Scientist: The target is 30S ribosomal protein S9 from Chloroflexota.

Target sequence: MNQYYEGIGRRKQSTARVRVMSGSGKFVVNEREVEEYFGRISDMESIMRPFKAIDRDRATFDVSVKVSGGGVTGQSESVRLGLSRAFVKMDETNLHVLRKEDLLTRDARVKERKKPGLKRARKAPTYTKR

Starting minibinder: GDEPEEENGVRLIEVYTWPDEHGNWVYVLVYIDKDGNERHFIVTSPRPLSLAQMRRLVFEKARQQ

Predicted structure:
């Protein structure tokens, strides 16, 4: 199979274009090994979260990333988001676990998941006026 | 608000959106179907979608089921 799935992640001033395909664990960021590019353990852990969420071994994929802008942590977060988005495009069943782990950014225009009980308080204020 | 929030028990409850490499917008539309089950689908649009447009897509998708 020669197909790849792409996700674009943006965090603050950082933008990452992530391409994921079947492979043998090759993970390149701006033409460097991911461990060389992201030296901090916390950044590597952040990037690995989408793999853990979908319960897939990094060794089964090849990943290539082009990332620019912002600082190192912003870049690692952009890569994480791009990976998550690529995984949704690869297999839509990944959506559930990626949502649960907060690895996707929600559109703020839609907030309805549960009806709040505060609706009565807004409609009938409890304070007294004369 | 030009499109109702709910139609026959169907409603949009969550959206994820991001640009793709071609300058299009990817939308993951998560909705409740007529049986109360959570479902989703993905659409790509050359332009940003309004909330009303997203709801219309959900209602049309649900009618196919």
């Amino acid at each position: 199979m020669n197909q790849y799935y792409e996700g674009i992640g943006r965090r603050k001033q950082s933008t990452a274009r992530v391409r994921v395909m079947s492979g043998s664990g090759k993970f390149v960021v701006n033409e460097r090994e991911v461990e060389e590019y992201f030296g901090r353990i916390s950044d590597m852990e952040s990037i690995m979260r989408p793999f853990k969420a979908i319960d897939r071994d990094r060794a089964t994929f090849d990943v290539s990333v082009k990332v620019s802008g912002g600082g190192v942590t912003g870049q690692s977060e952009s890569v994480r988001l791009g990976l998550s988005r690529a995984f949704v495009k690869m297999d839509e069943t990944n959506l559930h676990v990626l949502r649960k782990e907060d690895l996707l950014t929600r559109d703020a225009r839609v907030k309805e998941r549960k009806k709040p009980g505060l609706k009565r308080a807004r409609k009938a204020p409890t304070y007294t006026k004369r | 608000g030009d499109e109702p929030e709910e139609e026959n028990g169907v409603r949009l409850i969550e959206v994820y959106t991001w640009p793709d490499e071609h300058g299009n917008w990817v939308y993951v539309l998560v909705y409740i179907d007529k049986d109360g089950n959570e479902r989703h689908f993905i659409v790509t649009s050359p332009r940003p979608l309004s909330l009303a447009q997203m709801r219309r897509l959900v209602f049309e998708k649900a009618r196919q089921q």

All structures and outcomes here are computed, and none has been confirmed by experiment.

What do the binder replacements p.Asp20Gly and p.Glu38Phe do in the first trial?

Colleague: They come out behind in the prediction. Asp20, in the binder's first strand, only grazes target Ile8, but Glu38, in the third, forms a salt bridge with target Arg99 that phenylalanine cannot make. The variant has no reliable pose, so its contacts are unknown.

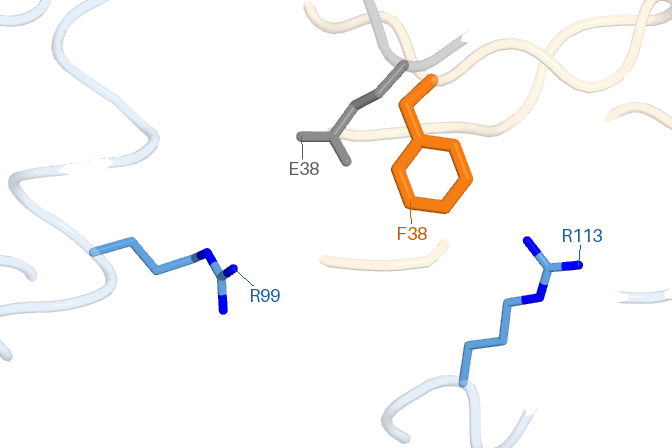
Binder p.Glu38Phe near target Arg99 and Arg113, with the old side chain gray, the new one orange and target residues blue. The close-ups each come from a single predicted structure, whose polar contacts are dashed; the discussion ignores those that don't recur across predictions.

Scientist: What about p.Glu14Tyr with p.Leu49Asp?

Colleague: Computed binding goes down sharply, and the binder's placement is uncertain. Tyrosine removes the first-strand charge that pairs with target Arg99, Arg106 and Arg113, a plausible cost. Binder loop residue 49 originally hydrogen-bonds to target Arg109 through its backbone.

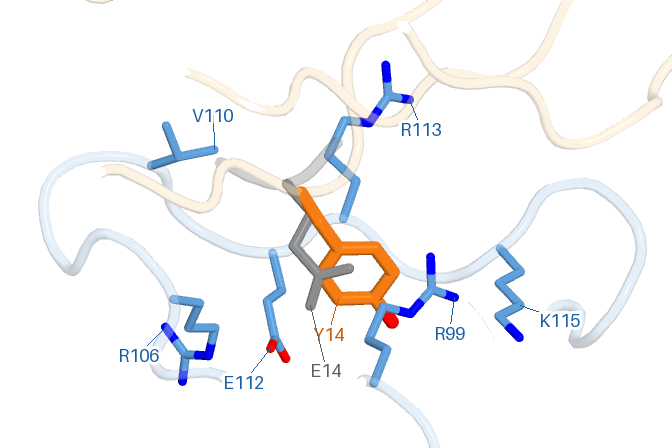
Binder p.Glu14Tyr beside target Arg99, Arg106 and Arg113.

Scientist: And p.Leu12Met with p.Ile42Val?

Colleague: The predicted effect is negative. Binder Leu12, in the first strand, rests against target Val110, and Ile42, in the third, against target Glu92. The shorter valine may lose reach, but no dependable pose emerges to check that.

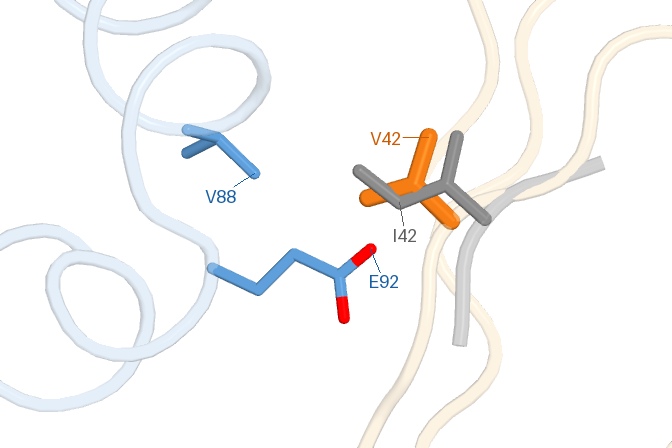
Binder p.Ile42Val near target Val88 and Glu92.

Scientist: How do p.Glu21Val and p.Glu38Gln fare?

Colleague: They are predicted to be deleterious, again without a trustworthy pose. Binder Glu21, in a loop, pairs with target Arg19 but sits beside the like-charged target Glu6. Valine removes both attraction and repulsion, while glutamine gives up the salt bridge to target Arg99.

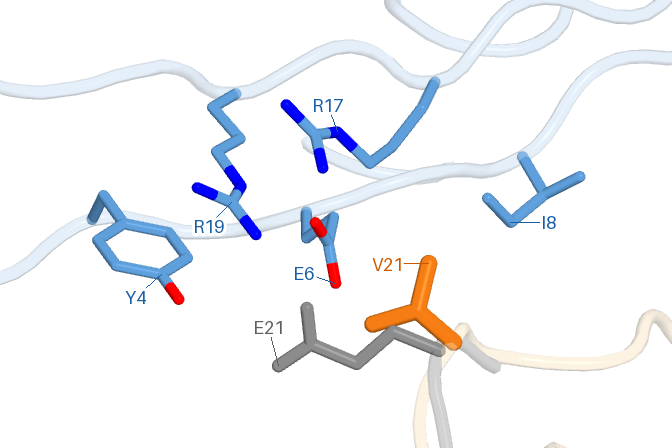
Binder p.Glu21Val near target Glu6 and Arg19.

Scientist: What happens with p.Trp18Tyr and p.Leu51Asp?

Colleague: They are predicted to destabilize the complex severely. Binder Trp18, in the first strand, leans on target Arg85, while Leu51, in the helix, just brushes target Arg109 and Val110. A smaller ring or a new charge could be responsible, but the variant cannot be placed with confidence.

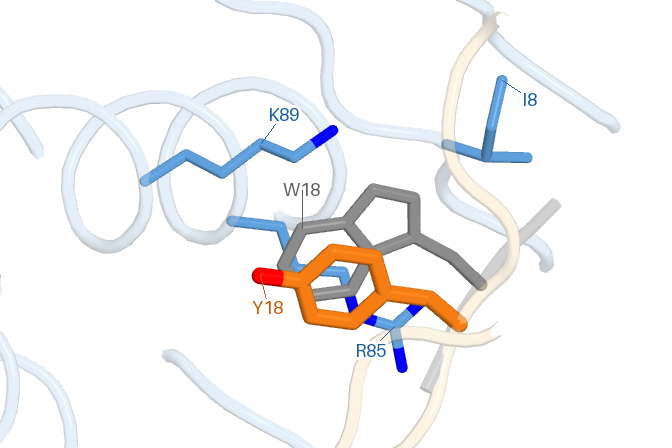
Binder p.Trp18Tyr near target Ile8, Arg85 and Lys89.

Scientist: And p.Leu12Trp with p.Glu21Asp?

Colleague: Computed binding goes down, and the pose is unresolved. Tryptophan may be too bulky for the binder's contact with target Val110, while aspartate keeps a negative charge at the position facing target Glu6.

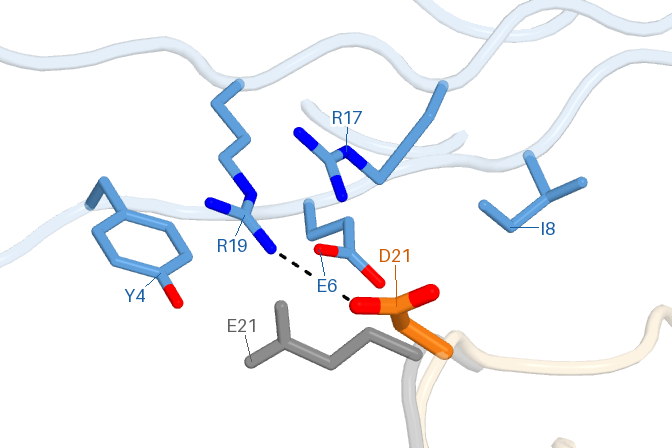
Binder p.Glu21Asp near target Glu6, Arg17 and Arg19.

Scientist: What do p.Glu14Asp and p.Leu49Tyr do?

Colleague: They come out ahead in the prediction, and both enter the incumbent, the best design so far. Binder Asp14 keeps the salt bridges to target Arg99 and Arg106 but loses Arg113, which now lies near the like-charged binder Arg11. Tyr49 retains the backbone bond to target Arg109, and binder Ile13 gains a backbone hydrogen bond to target Arg106. The shorter acid may let the strand settle closer, though neither replacement is tested alone.

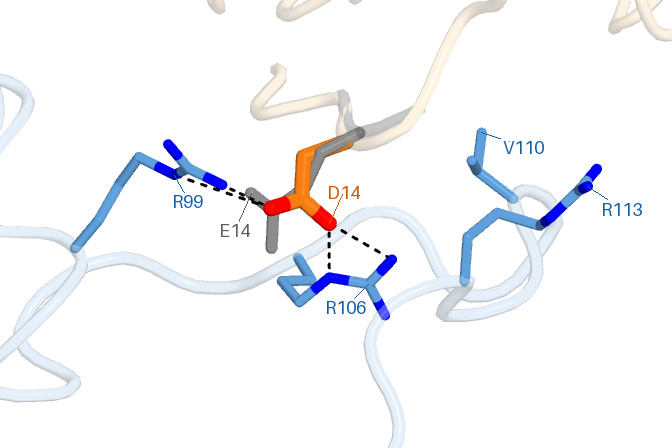
Binder p.Glu14Asp beside target Arg99, Arg106 and Arg113.

Scientist: On that incumbent, what about p.Val28Leu with p.Glu38Tyr?

Colleague: The predicted effect is strongly negative, with no credible pose. Binder Val28, in the second strand, touches target Leu95, where leucine might crowd. Tyrosine, like phenylalanine and glutamine, cannot form the salt bridge to target Arg99.

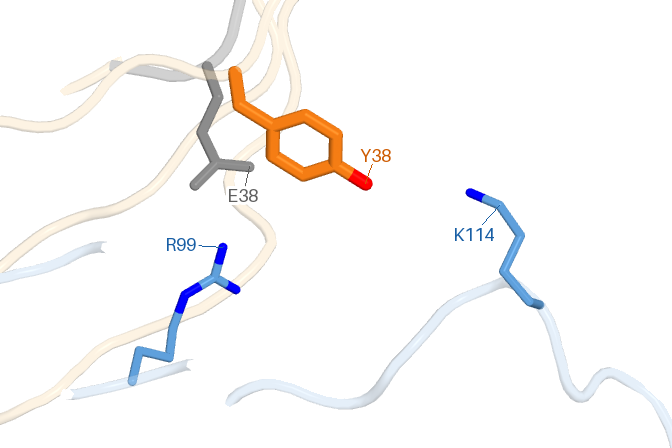
Binder p.Glu38Tyr near target Arg99 and Lys114.

Scientist: And p.Glu21Arg with p.Leu51Tyr?

Colleague: That pair falls far behind in the prediction. Arginine could attract target Glu6 but repel target Arg19, and tyrosine adds bulk to the binder's helix. With the pose uncertain, either could be the cause.

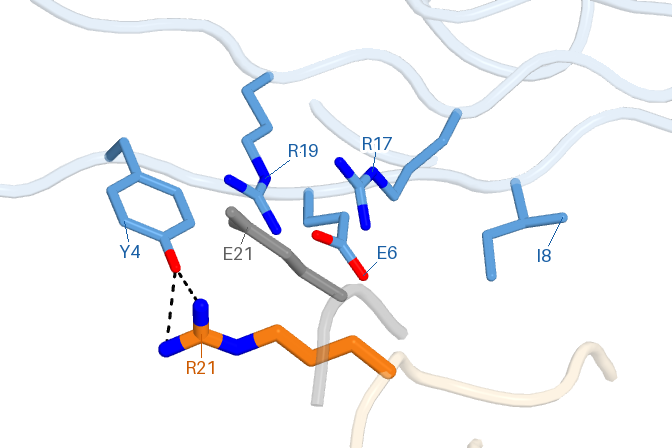
Binder p.Glu21Arg near target Glu6, Arg17 and Arg19.

Scientist: How about p.Asp14Ser with p.Glu38Asp?

Colleague: Computed binding goes down. Binder Ser14 hydrogen-bonds to target Arg99 and Glu112 in place of the salt bridges, and Ile13 loses its backbone bond to target Arg106. Binder Asp38 still pairs with target Arg99 and adds Lys114, so the missing charge at position 14 looks the likelier cost.

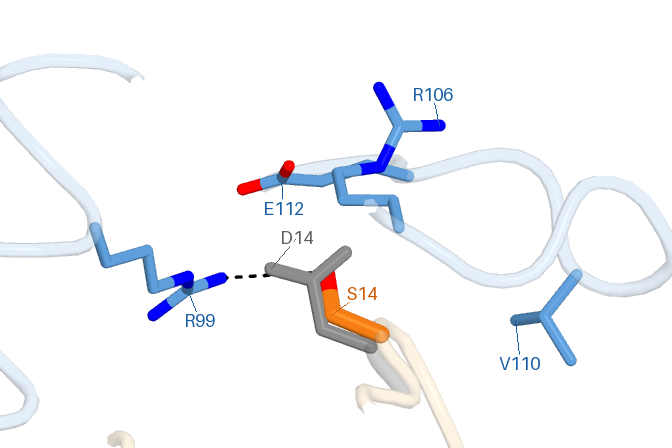
Binder p.Asp14Ser near target Arg99, Arg106 and Glu112.

Scientist: What do p.Ile13Leu and p.Val15Ile give?

Colleague: They are predicted to destabilize the complex. Binder Ile15 keeps valine's backbone pairing with target Asp107 and its contacts with Asp107 and Val110. Binder Leu13 only skims the target and lacks the backbone bond to its Arg106, suggesting that the first strand is sensitive to side-chain shape.

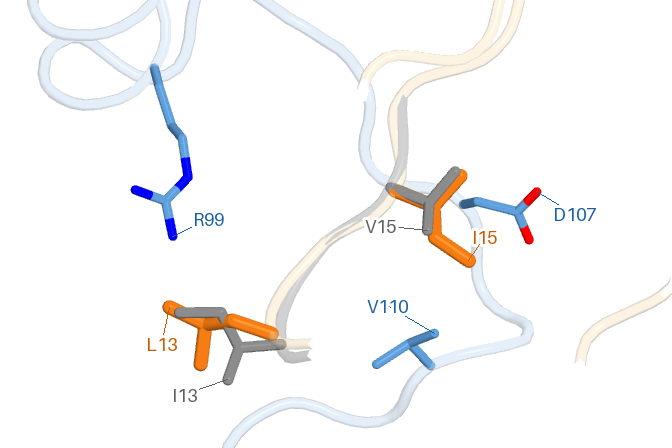
Binder p.Val15Ile and p.Ile13Leu near target Arg99, Asp107 and Val110, with the old binder laid onto the new pose.

Scientist: And p.Arg11Lys with p.Leu51Tyr?

Colleague: They are predicted to be highly deleterious, and the binder has no settled placement. Lysine preserves the positive charge at the first-strand position near target Arg113. Both variants with binder Tyr51 suffer heavily, which casts suspicion on that ring without isolating it.

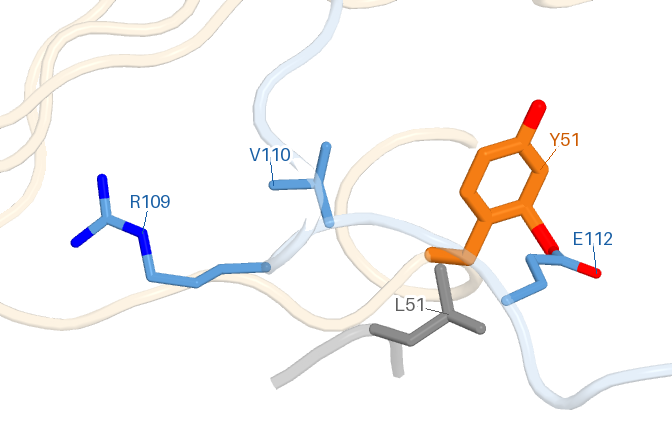
Binder p.Leu51Tyr near target Arg109, Val110 and Glu112.

Scientist: What about p.Thr17Leu with p.Leu51Ile?

Colleague: The predicted effect is negative. Glancing contacts become firmer, with binder Leu17 in the first strand against target Asp107 and Ile51 against target Arg109. Binder Arg11 also leaves target Arg113. These contacts do not explain the loss.

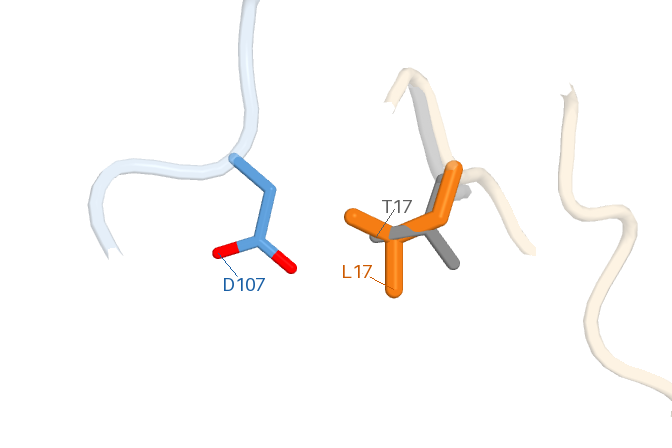
Binder p.Thr17Leu beside target Asp107.

Scientist: How do p.Ile42Met and p.Tyr49Leu compare?

Colleague: They come out behind in the prediction. Binder Met42 reaches target Val88 and Lys89 as well as Glu92, and Leu49 keeps the backbone bond to target Arg109. Binder Tyr16 gains contact with target Leu95, and His40 bonds to the backbone of target Glu92. However, binder Leu12 loses target Val110 and binder Val30 loses target Arg99, which may outweigh the gains.

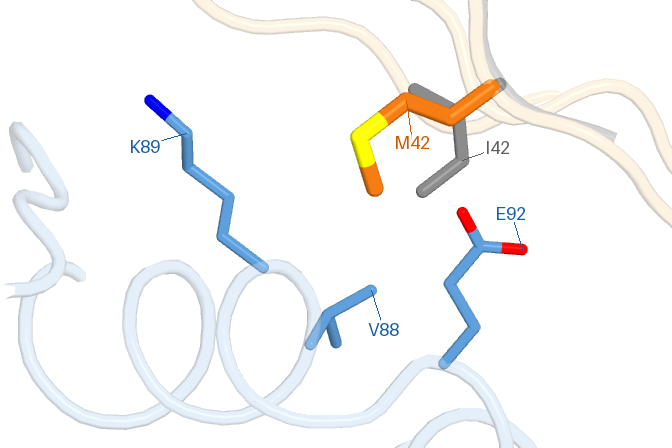
Binder p.Ile42Met beside target Val88, Lys89 and Glu92.

Scientist: And p.Arg11Tyr with p.Trp18Tyr?

Colleague: Computed binding goes down. Binder Tyr11 lies against target Arg113 without arginine's repulsion, and Tyr18 still meets target Arg85. Since both variants with Tyr18 lose ground, tryptophan's broader ring may cover that arginine better.

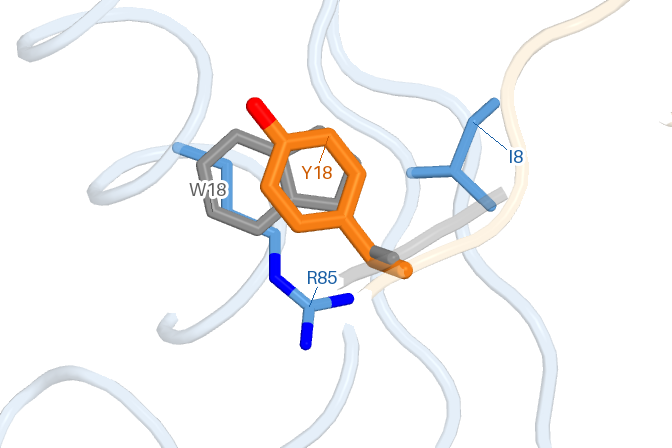
Binder p.Trp18Tyr near target Ile8 and Arg85.

Scientist: What happens with p.Glu5Ile and p.Glu21Asp?

Colleague: They are predicted to be neutral, so the incumbent stays. Binder loop position 5 loses its salt bridge to target Arg113, and binder Arg11 no longer sits near that like charge. Binder Asp21 adds a salt bridge to target Arg17 and a backbone hydrogen bond to target Glu6, while keeping Arg19 and the repulsion from Glu6. Gains and losses may cancel.

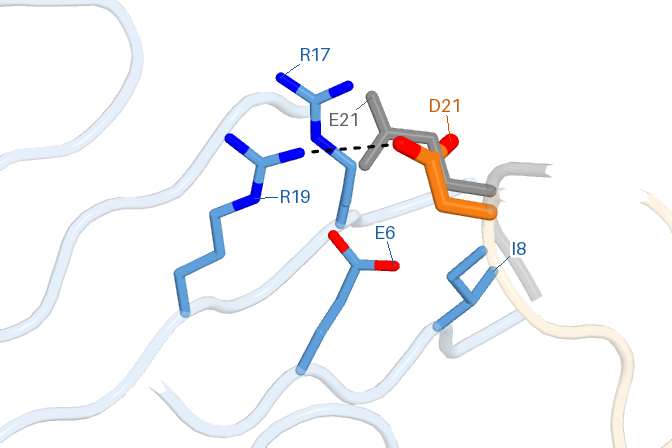
Binder p.Glu21Asp beside target Glu6, Arg17 and Arg19.

Scientist: And p.Leu12Ile with p.Asp14Glu?

Colleague: They are predicted to be deleterious. Binder Ile12 still touches target Val110, and Glu14 still pairs with target Arg99 and Arg106. Binder Ile13 loses its backbone bond to Arg106, though, consistent with aspartate positioning the strand better.

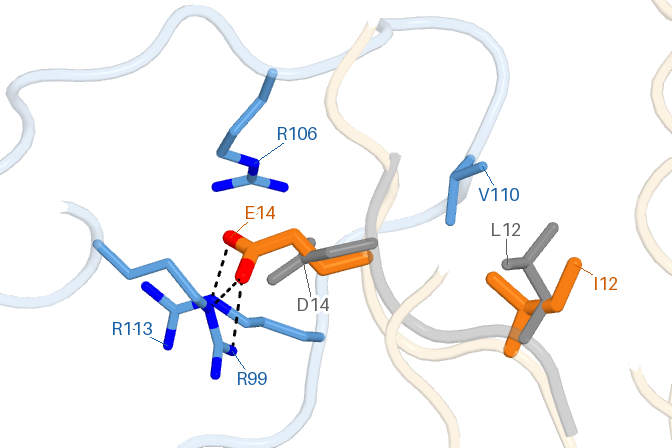
Binder p.Asp14Glu and p.Leu12Ile near target Arg99, Arg106 and Val110.

Scientist: What about p.Glu21Ser with p.Ile42Met?

Colleague: They are predicted to stabilize the complex greatly, and both join the incumbent. Binder Ser21 gives up the salt bridge to target Arg19 but hydrogen-bonds to target Glu6 through backbone and side chain, without charge repulsion. Met42 again spans target Val88, Lys89 and Glu92, and the binder's Tyr16 and His40 gains return. Binder Leu12 keeps its contact this time, and Arg11 leaves target Arg113. Methionine also features in a losing pair, so the benefit may depend on Ser21 or on retaining Tyr49.

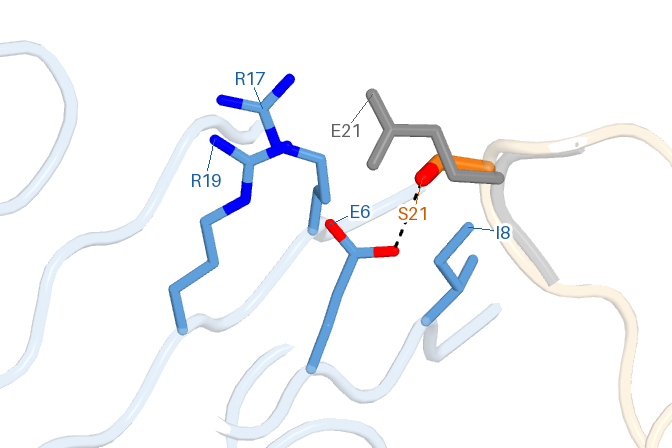
Binder p.Glu21Ser beside target Glu6, Arg17 and Arg19.

Scientist: How do p.Ile13Tyr and p.Ser21Tyr fare?

Colleague: Computed binding goes down steeply. Binder Ile13 only grazes the target in this incumbent, whereas Tyr13 presses against target Arg113 and Lys114. Binder Tyr21 contacts target Glu6, Ile8 and Arg17 and hydrogen-bonds to Arg17, but loses the bonds to Glu6. The added bulk apparently does not compensate.

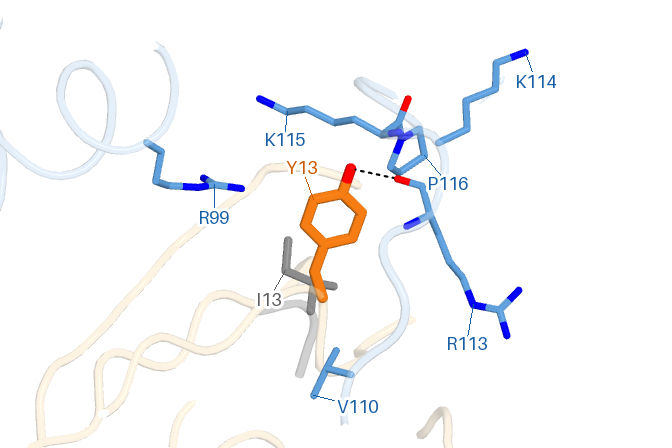
Binder p.Ile13Tyr near target Arg113 and Lys114.

Scientist: Which design is best overall?

Colleague: The one carrying p.Glu14Asp, p.Glu21Ser, p.Ile42Met and p.Leu49Tyr. It comes out far ahead of the start in the prediction, with a confidently modelled interface.

Final sequence: GDEPEEENGVRLIDVYTWPDSHGNWVYVLVYIDKDGNERHFMVTSPRPYSLAQMRRLVFEKARQQ

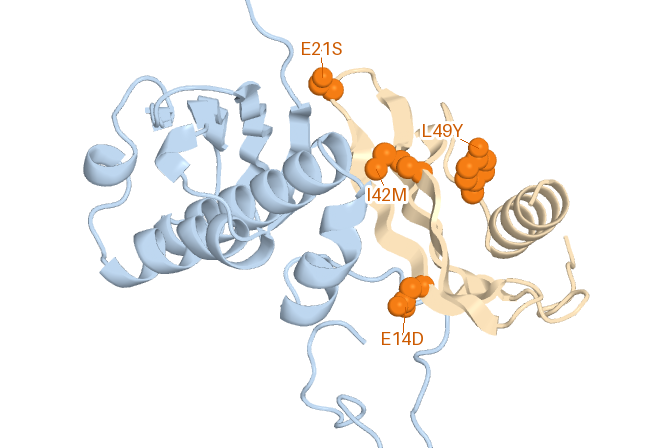
The final complex, with the target pale blue, the binder pale orange and side chains that differ from the start as orange spheres.

Scientist: What does this target want from a binder?

Colleague: The predictions favor a first strand running along the target's arginine-rich loop. Binder Val15 pairs backbones with target Asp107, Leu12 covers target Val110, and the short acid Asp14 engages target Arg99 and Arg106. Binder Glu38 supplies another negative charge for Arg99, and Tyr49 holds target Arg109 through its backbone.

Against the target's helices, they favor aromatic and hydrophobic side chains: binder Tyr16, Val28 and His40 around target Leu95, the broad Trp18 over target Arg85 and Val88, and the flexible Met42 across target Val88, Lys89 and Glu92. Opposite target Glu6, they favor a small, uncharged hydrogen bonder such as binder Ser21.

Because every trial pairs two replacements, single-position lessons remain inferences. Still, the predictions argue against removing the binder's acids at 14 and 38, shrinking Trp18, replacing Leu12 or Leu51, or putting bulky rings at 13 and 21 merely to add contact.